Client: A phenylalanine sits in a loop at this site on the cyclin-like domain-containing protein from Clastoptera arizonana, and my nanobody faces it.

The target: MYNSSTHFKNWTLSCEEDLLWKKLNVNIKYIKKLKETKGINDEFLLSAIEEQTIVQHYKIKLYDFCKRMVPKLPQNVINTAFHYYERFFLTVSVMEHHPKEILVTCVYLAAKIEEFFLPLFKFVANLKGNQENAREVILSKEIVILEYLNFNLVVYHPFKPLDGFFIHLKVGI

The starting binder, numbered sequentially rather than by an antibody scheme: EVQLVESGGGLVQTGDSLRLSCAASGSTFDFPIMAWFRQAPGKQRELVARVDLLGSTKYADFAKVRFTISRDTAKQTVYLQMSSLRPEDTAVYYCAVTEGYEPYWGQGTQVTVSS

Computed backbone of the complex, before any changes:
């Protein structure tokens, strides 16, 4: 009675569980790499759950950035940027590539792929801080993102009209 | 270039309270982890407490009851409220933050607890 029917049925059930296991493997592999090469203290390492929490936090930042962009981004550009961001962090640890650098680069890359004309100098004008540093980061991370997405950049998204009621917590600066 | 400025250390009596603060500057990114460590003479540096972007905290066992870490993300400042201080808490207290995987360290602030 110990018991293939109950355990196997529970084991087979969720794409979300498969994604969680994939993210755990990414976390474990990168922690192992850091310990072997850098001797990092455990107190500065992130668990897979902590990484996911950070990824979700910066997804909110990505949405806010897209909404305040000048010129205004088409919805297909926004949707593609979210897809790139989510796919990237399925296979890459936030300890390897900071989500803030990746999110801005995802928006720039999405604009290029969706054929929304947006020169890099106009894009970086939307960013706070050092614009020349931002330009260098975007150019370097663009190649990284392309490699992890395996150069498959065209995205078909079903439009989701059910986003009608949500509350954005705006953390004011 | 990340810079850290600690303050709030000093000489106190057993049973007193102190509040340490550490202001970070030089980054446009929110720090994933802000933390306090301490090092007593002749001992290894040890974690006291850490706090992440979302306010989730982790404490060393000696700190769980008597110490509270908090952060103000808008000011990029981390605090350590220490109460019921004991002579064993005498140490240099260091602020640390992360950007990516690299920790940045403050210069430390001395806390001395007399009997």
């Amino acid at each position: 009675m110990y018991n293939s029917s109950t355990h196997f049925k529970n084991w087979t059930l969720s794409c979300e569980e498969d994604l969680l296991w994939k993210k755990l493997n990414v976390n474990i592999k990168y922690i192992k790499k850091l310990k072997e090469t850098k001797g990092i203290n455990d107190e500065f390492l992130l668990s897979a759950i902590e990484e996911q929490t950070i990824v979700q936090h910066y997804k909110i930042k990505l949405y806010d950035f897209c909404k305040r962009m000048v010129p205004k981004l088409p919805q297909n550009v926004i949707n593609t940027a979210f897809h790139y961001y989510e796919r990237f962090f399925l296979t890459v640890s936030v300890m390897e590539h900071h989500p803030k650098e990746i999110l801005v680069t995802c928006v720039y890359l999405a604009a290029k792929i969706e054929e929304f004309f947006l020169p890099l100098f106009k894009f970086v004008a939307n960013l706070k801080g050092n614009q020349e540093n931002a330009r260098e980061v975007i150019l370097s991370k663009e190649i990284v993102i392309l490699e992890y997405l395996n150069f498959n950049l065209v995205v078909y998204h079903p439009f989701k009209p059910l986003d009608g009621f949500f509350i954005h917590l705006k953390v004011g600066i | 270039e990340v810079q850290l400025v600690e303050s709030g250390g000093g000489l106190v009596q057993t049973g007193d309270s102190l509040r340490l603060s550490c202001a970070a500057s030089g980054s446009t990114f929110d720090f994933p982890i802000m933390a306090w460590f301490r090092q007593a003479p002749g001992k290894q540096r040890e974690l006291v407490a850490r706090v992440d972007l979302l306010g989730s905290t982790k404490y060393a066992d000696f700190a769980k009851v008597r110490f509270t870490i908090s952060r103000d993300t808008a000011k990029q400042t981390v605090y350590l409220q220490m109460s019921s201080l004991r002579p064993e808490d005498t140490a240099v207290y260091y602020c640390a933050v992360t950007e990516g995987y690299e920790p940045y360290w403050g210069q430390g602030t001395q806390v001395t607890v007399s009997s």

Consultant: That is target F44, met by binder I33, F37, A96, T98, P103 and W105. All structures and binding changes here are computed, not measured. Each trial is compared with the baseline, the best design so far.

Client: Describe the binding consequence of L54W.

Consultant: Decline, as predicted. The CDR2 leucine rests against target helix residue T53. Tryptophan leaves no reliable pose, perhaps because it is too bulky.

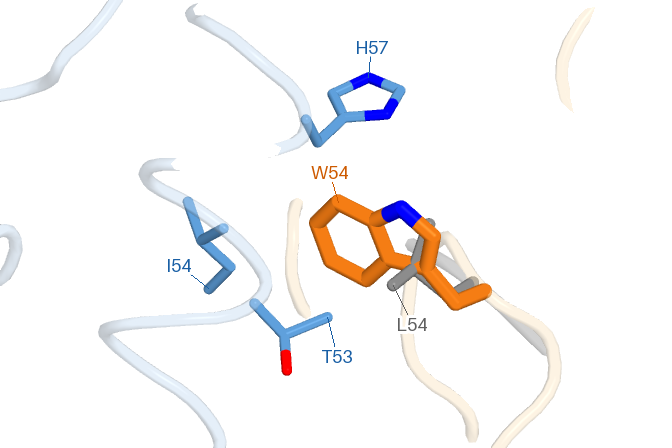
L54W near target T53, I54 and H57, with the old side chain gray, the new one orange and target residues blue. Throughout, dashed lines are the polar contacts of just the one model drawn; the description keeps to bonds found in a majority of the models.

Client: True or false: Y101I binds less tightly than the baseline.

Consultant: True, in the prediction. This CDR3 tyrosine lies against target L34 and K38. Isoleucine may lack the ring's reach, though its placement is uncertain.

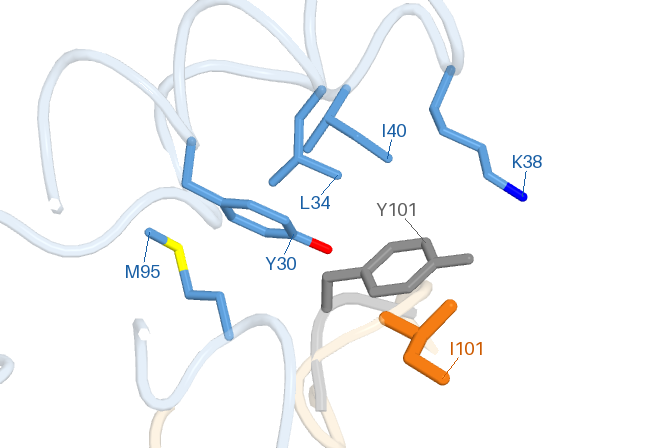
Y101I near target L34 and K38.

Client: Assess whether F29Y+Y101D damages binding.

Consultant: It does; predicted binding suffers. F29, in CDR1, touches target H98, K100 and E101. It gains a hydroxyl while binder position 101 trades its ring for a charge. With no dependable pose, neither can be singled out.

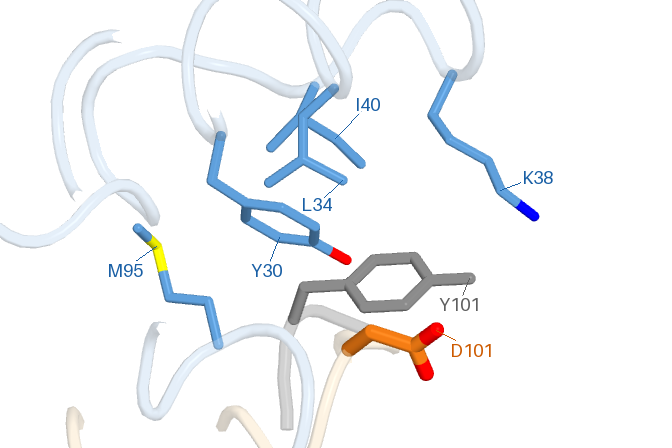
Y101D near target Y30, L34 and K38.

Client: What's the binding outcome of L54N+Y101L?

Consultant: A predicted reduction. Both side chains shrink, possibly giving up packing against target T53, L34 and K38, but the complex is too uncertain to tell.

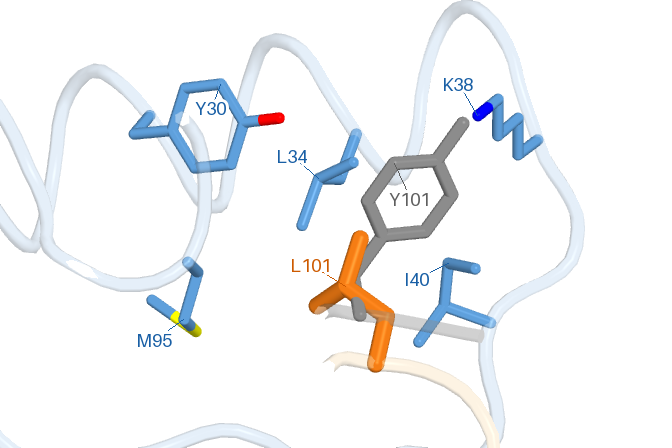
Y101L near target L34, K38 and I40.

Client: If the binder carried R50F+A96I, would binding get stronger?

Consultant: No, it is expected to weaken sharply. R50, in CDR2, forms a salt bridge with target E50 and a hydrogen bond to the target's E43 backbone; phenylalanine can do neither. Isoleucine may also crowd target F44, which A96 touches. No clear pose emerges.

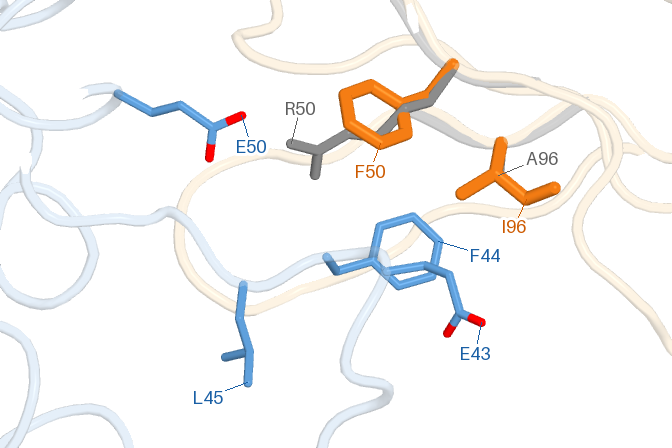
R50F+A96I near target E43, F44 and E50.

Client: Assume P103D is introduced. Is binding predicted to drop?

Consultant: No, it's predicted to rise. The CDR3 proline leans on target F44, whereas aspartate contacts target I40 and K38, forming a salt bridge with the lysine that plausibly helps. The pose shifts: binder P32 and I33 reach target M95, while binder L53 leaves target I54. P103D enters the baseline.

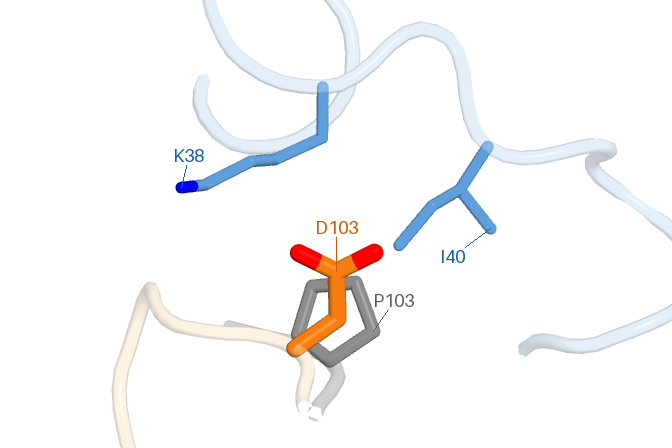
P103D near target K38 and I40.

Client: What does Y101N do to binding?

Consultant: Decline, and a steep predicted one. In the shifted pose, the tyrosine packs against target Y30, K33 and E96 and hydrogen-bonds to E96. Asparagine probably cannot span that surface, and finds no convincing pose.

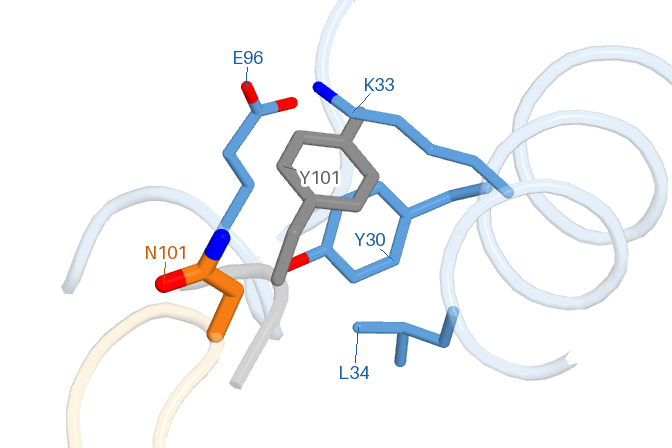
Y101N near target Y30, K33 and E96.

Client: True or false: D52N+Y101N binds less tightly than the baseline.

Consultant: True, though the predicted loss is smaller than with Y101N alone. In CDR2, D52 touches target I54, while N52 hydrogen-bonds to target E50, which may soften the loss. N101 manages a hydrogen bond to target Y30 in place of the ring's contacts.

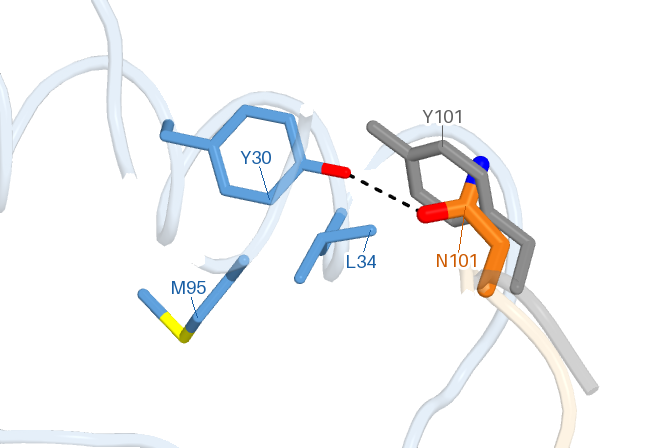
Y101N near target Y30, L34 and M95.

Client: Does P32T+V97Q damage binding?

Consultant: It does, severely, in the model. CDR1's P32 sits against target M95, and CDR3's V97 only grazes target F44. Polar replacements may suit these greasy neighbors poorly, but there is no trustworthy pose to confirm it.

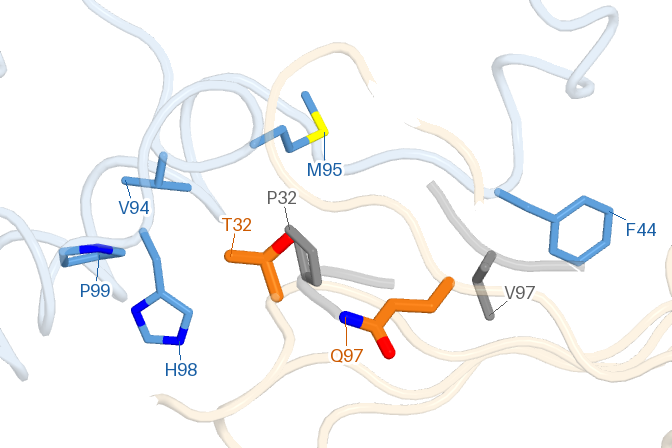
P32T+V97Q near target F44, M95 and H98.

Client: What's the outcome of F29Y+G100Y?

Consultant: A large predicted reduction. F29 now touches target E101 and V137, and the backbone of CDR3's G100 hydrogen-bonds to target Y30. A ring replacing glycine could disturb that close approach, but the pose is unresolved and either replacement could be responsible.

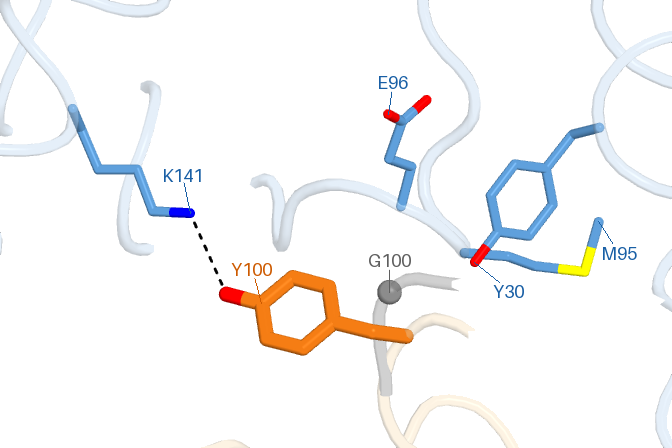
G100Y near target Y30, M95 and E96.

Client: Would L54N+D103Q strengthen binding?

Consultant: No, predicted binding weakens greatly. L54 now nestles against target T53, I54 and H57, and D103 pairs with target K38. The replacements remove a hydrophobic side chain and a charge together, leaving no credible pose.

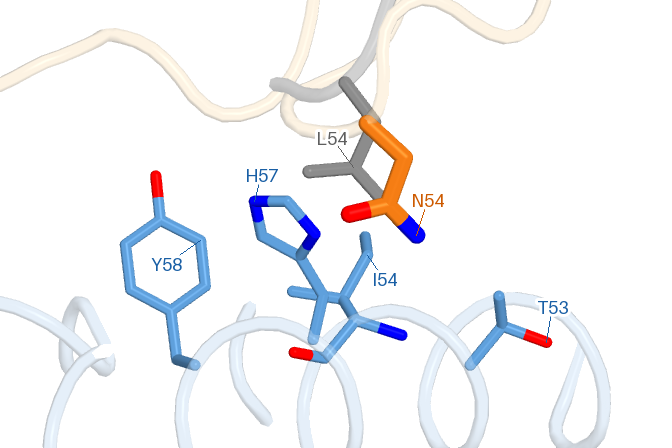
L54N near target T53, I54 and H57.

Client: Assume P32I+R50S. Is binding predicted to drop?

Consultant: Yes, steeply. I32 trades target M95 for L46 and H98. S50 makes no lasting contact, losing the arginine's salt bridge to target E50 and hydrogen bonds to the target backbone at F44 and L45. Binder K58 picks up E50, apparently without compensating. Both trials removing R50 fare badly, though neither isolates it.

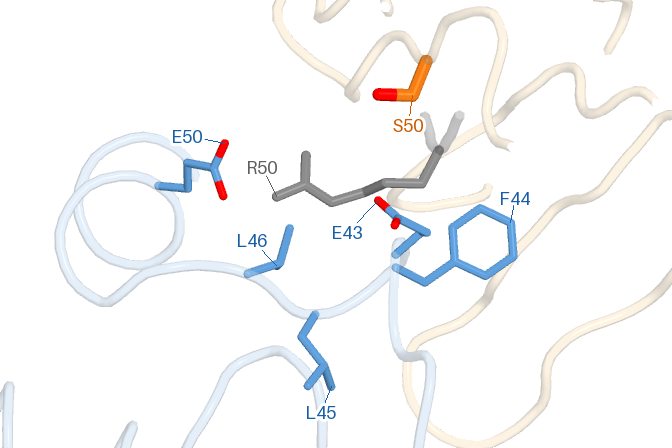
R50S near target F44, L45 and E50.

Client: Give me a verdict on the effect of Y101D.

Consultant: Decline, predicted to be large. The variant has no settled pose. Aspartate gives up the ring's packing and could be repelled by target E96, the tyrosine's hydrogen-bond partner.

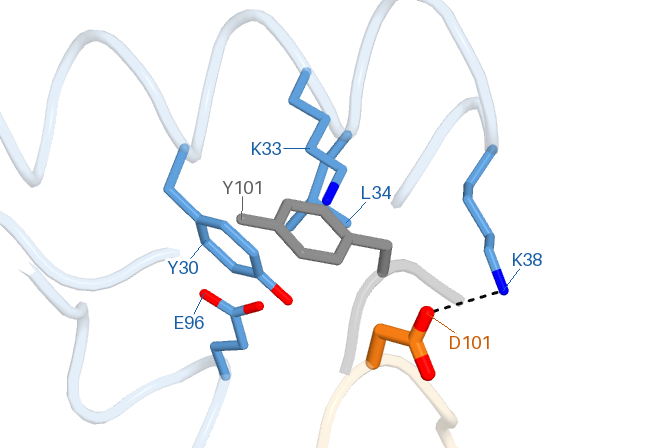
Y101D near target Y30, K33 and E96.

Client: True or false: F29D+Y101P binds less tightly than the baseline.

Consultant: True, far less tightly by prediction. Both aromatic rings go, aspartate may repel target E101, and proline constrains the CDR3 backbone. These remain guesses, since the binder cannot be placed reliably.

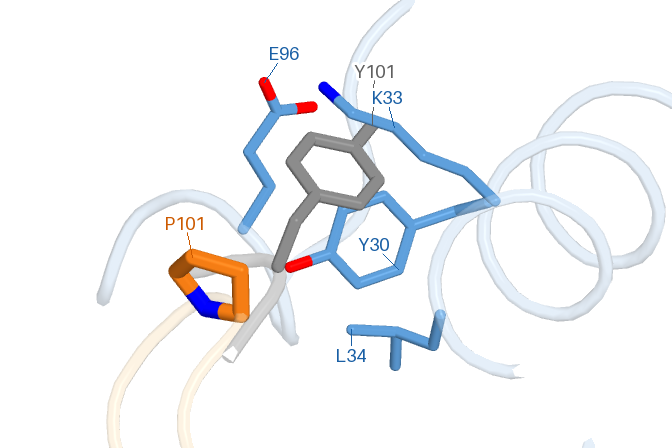
Y101P near target Y30, K33 and E96.

Client: Assess whether P32L+Y101N damages binding.

Consultant: It doesn't; predicted binding improves. L32 contacts target V94 and H98, where proline touches M95. N101 gives up the ring's contacts and forms a backbone-to-backbone hydrogen bond with target M95. Binder D30 gains a hydrogen bond to target Y58, and binder K58 a salt bridge to target E43. Since Y101N alone fares badly, P32L makes the difference here, perhaps by reseating the loops, although it is untested by itself. Both join the baseline.

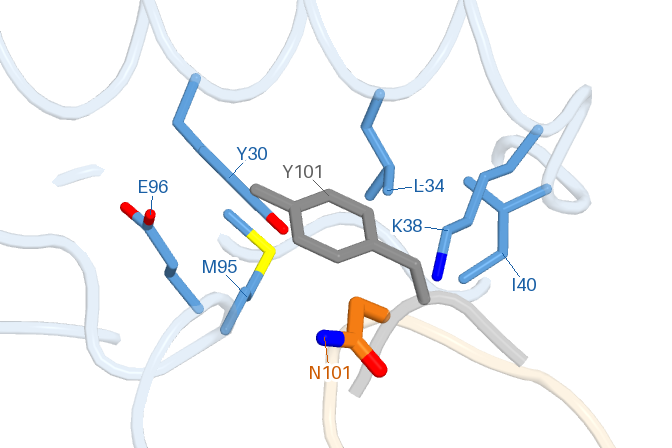
Y101N near target Y30, M95 and E96.

Client: What's the binding outcome of F29L+D103P?

Consultant: A predicted improvement. L29 keeps target H98 and E101 and adds K100, which also hydrogen-bonds to the binder's T28 backbone. D103, by now touching target I40, N41 and F44 without its salt bridge, reverts to proline against F44. Binder E102 reaches target K38, and L32 reaches target L46. The credit cannot be divided, and both carry forward.

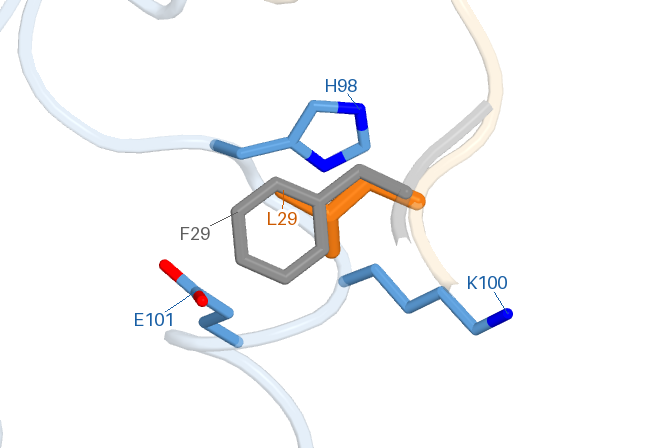
F29L near target H98, K100 and E101.

Client: If the binder carried D52N+E99L, would binding get stronger?

Consultant: Yes, it is predicted to. In this baseline, D52 sits near the like-charged target E50, and asparagine turns that likely repulsion into a hydrogen bond. CDR3's E99 only brushes target H98, and leucine just skims target V94, M95 and H98. The contacts point toward D52N without isolating it. Both are kept.

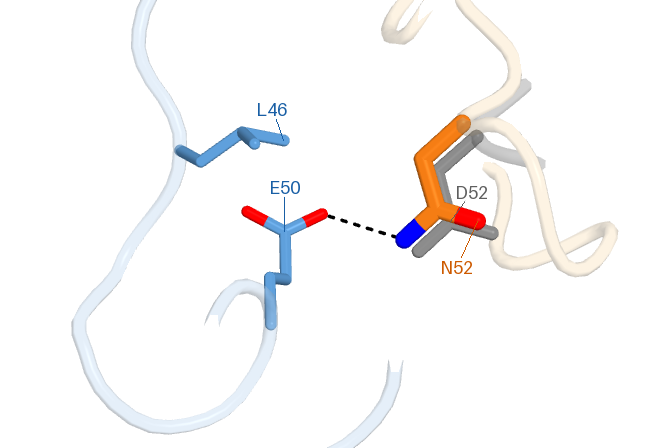
D52N near target L46 and E50.

Client: Which design comes out best?

Consultant: That one, F29L+P32L+D52N+E99L+Y101N relative to the start. It has a confidently modelled interface and far better predicted binding.

Its sequence: EVQLVESGGGLVQTGDSLRLSCAASGSTLDFLIMAWFRQAPGKQRELVARVNLLGSTKYADFAKVRFTISRDTAKQTVYLQMSSLRPEDTAVYYCAVTLGNEPYWGQGTQVTVSS

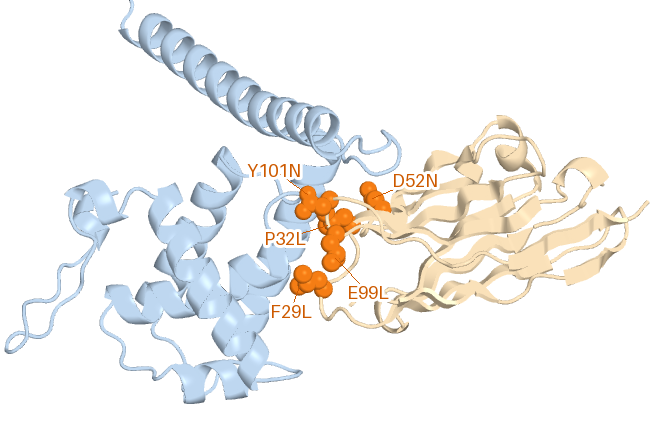
The final complex, with the target pale blue, the binder pale orange and side chains that differ from the start as orange spheres.

Client: So what does this target want from a binder?

Consultant: The predictions favor a largely hydrophobic cradle for target F44, made from binder I33, F37, A96, T98, P103 and W105. They also favor leucines at three binder positions: 29 against target H98, K100 and E101; 32 against target L46, V94, M95 and H98; and 54 against target T53, I54 and H57.

The acidic target residues E43 and E50 appear to want positive charges and hydrogen-bond donors, supplied by binder R50, N52 and K58. Binder position 101 depends on context: tyrosine is favored alongside P32, and asparagine succeeds only with L32.

The predictions argue against removing R50, putting tryptophan at binder position 54, or placing aspartate at binder position 101. An acid facing target E50 also looks unfavorable, though that evidence, like the case for R50, comes from paired replacements.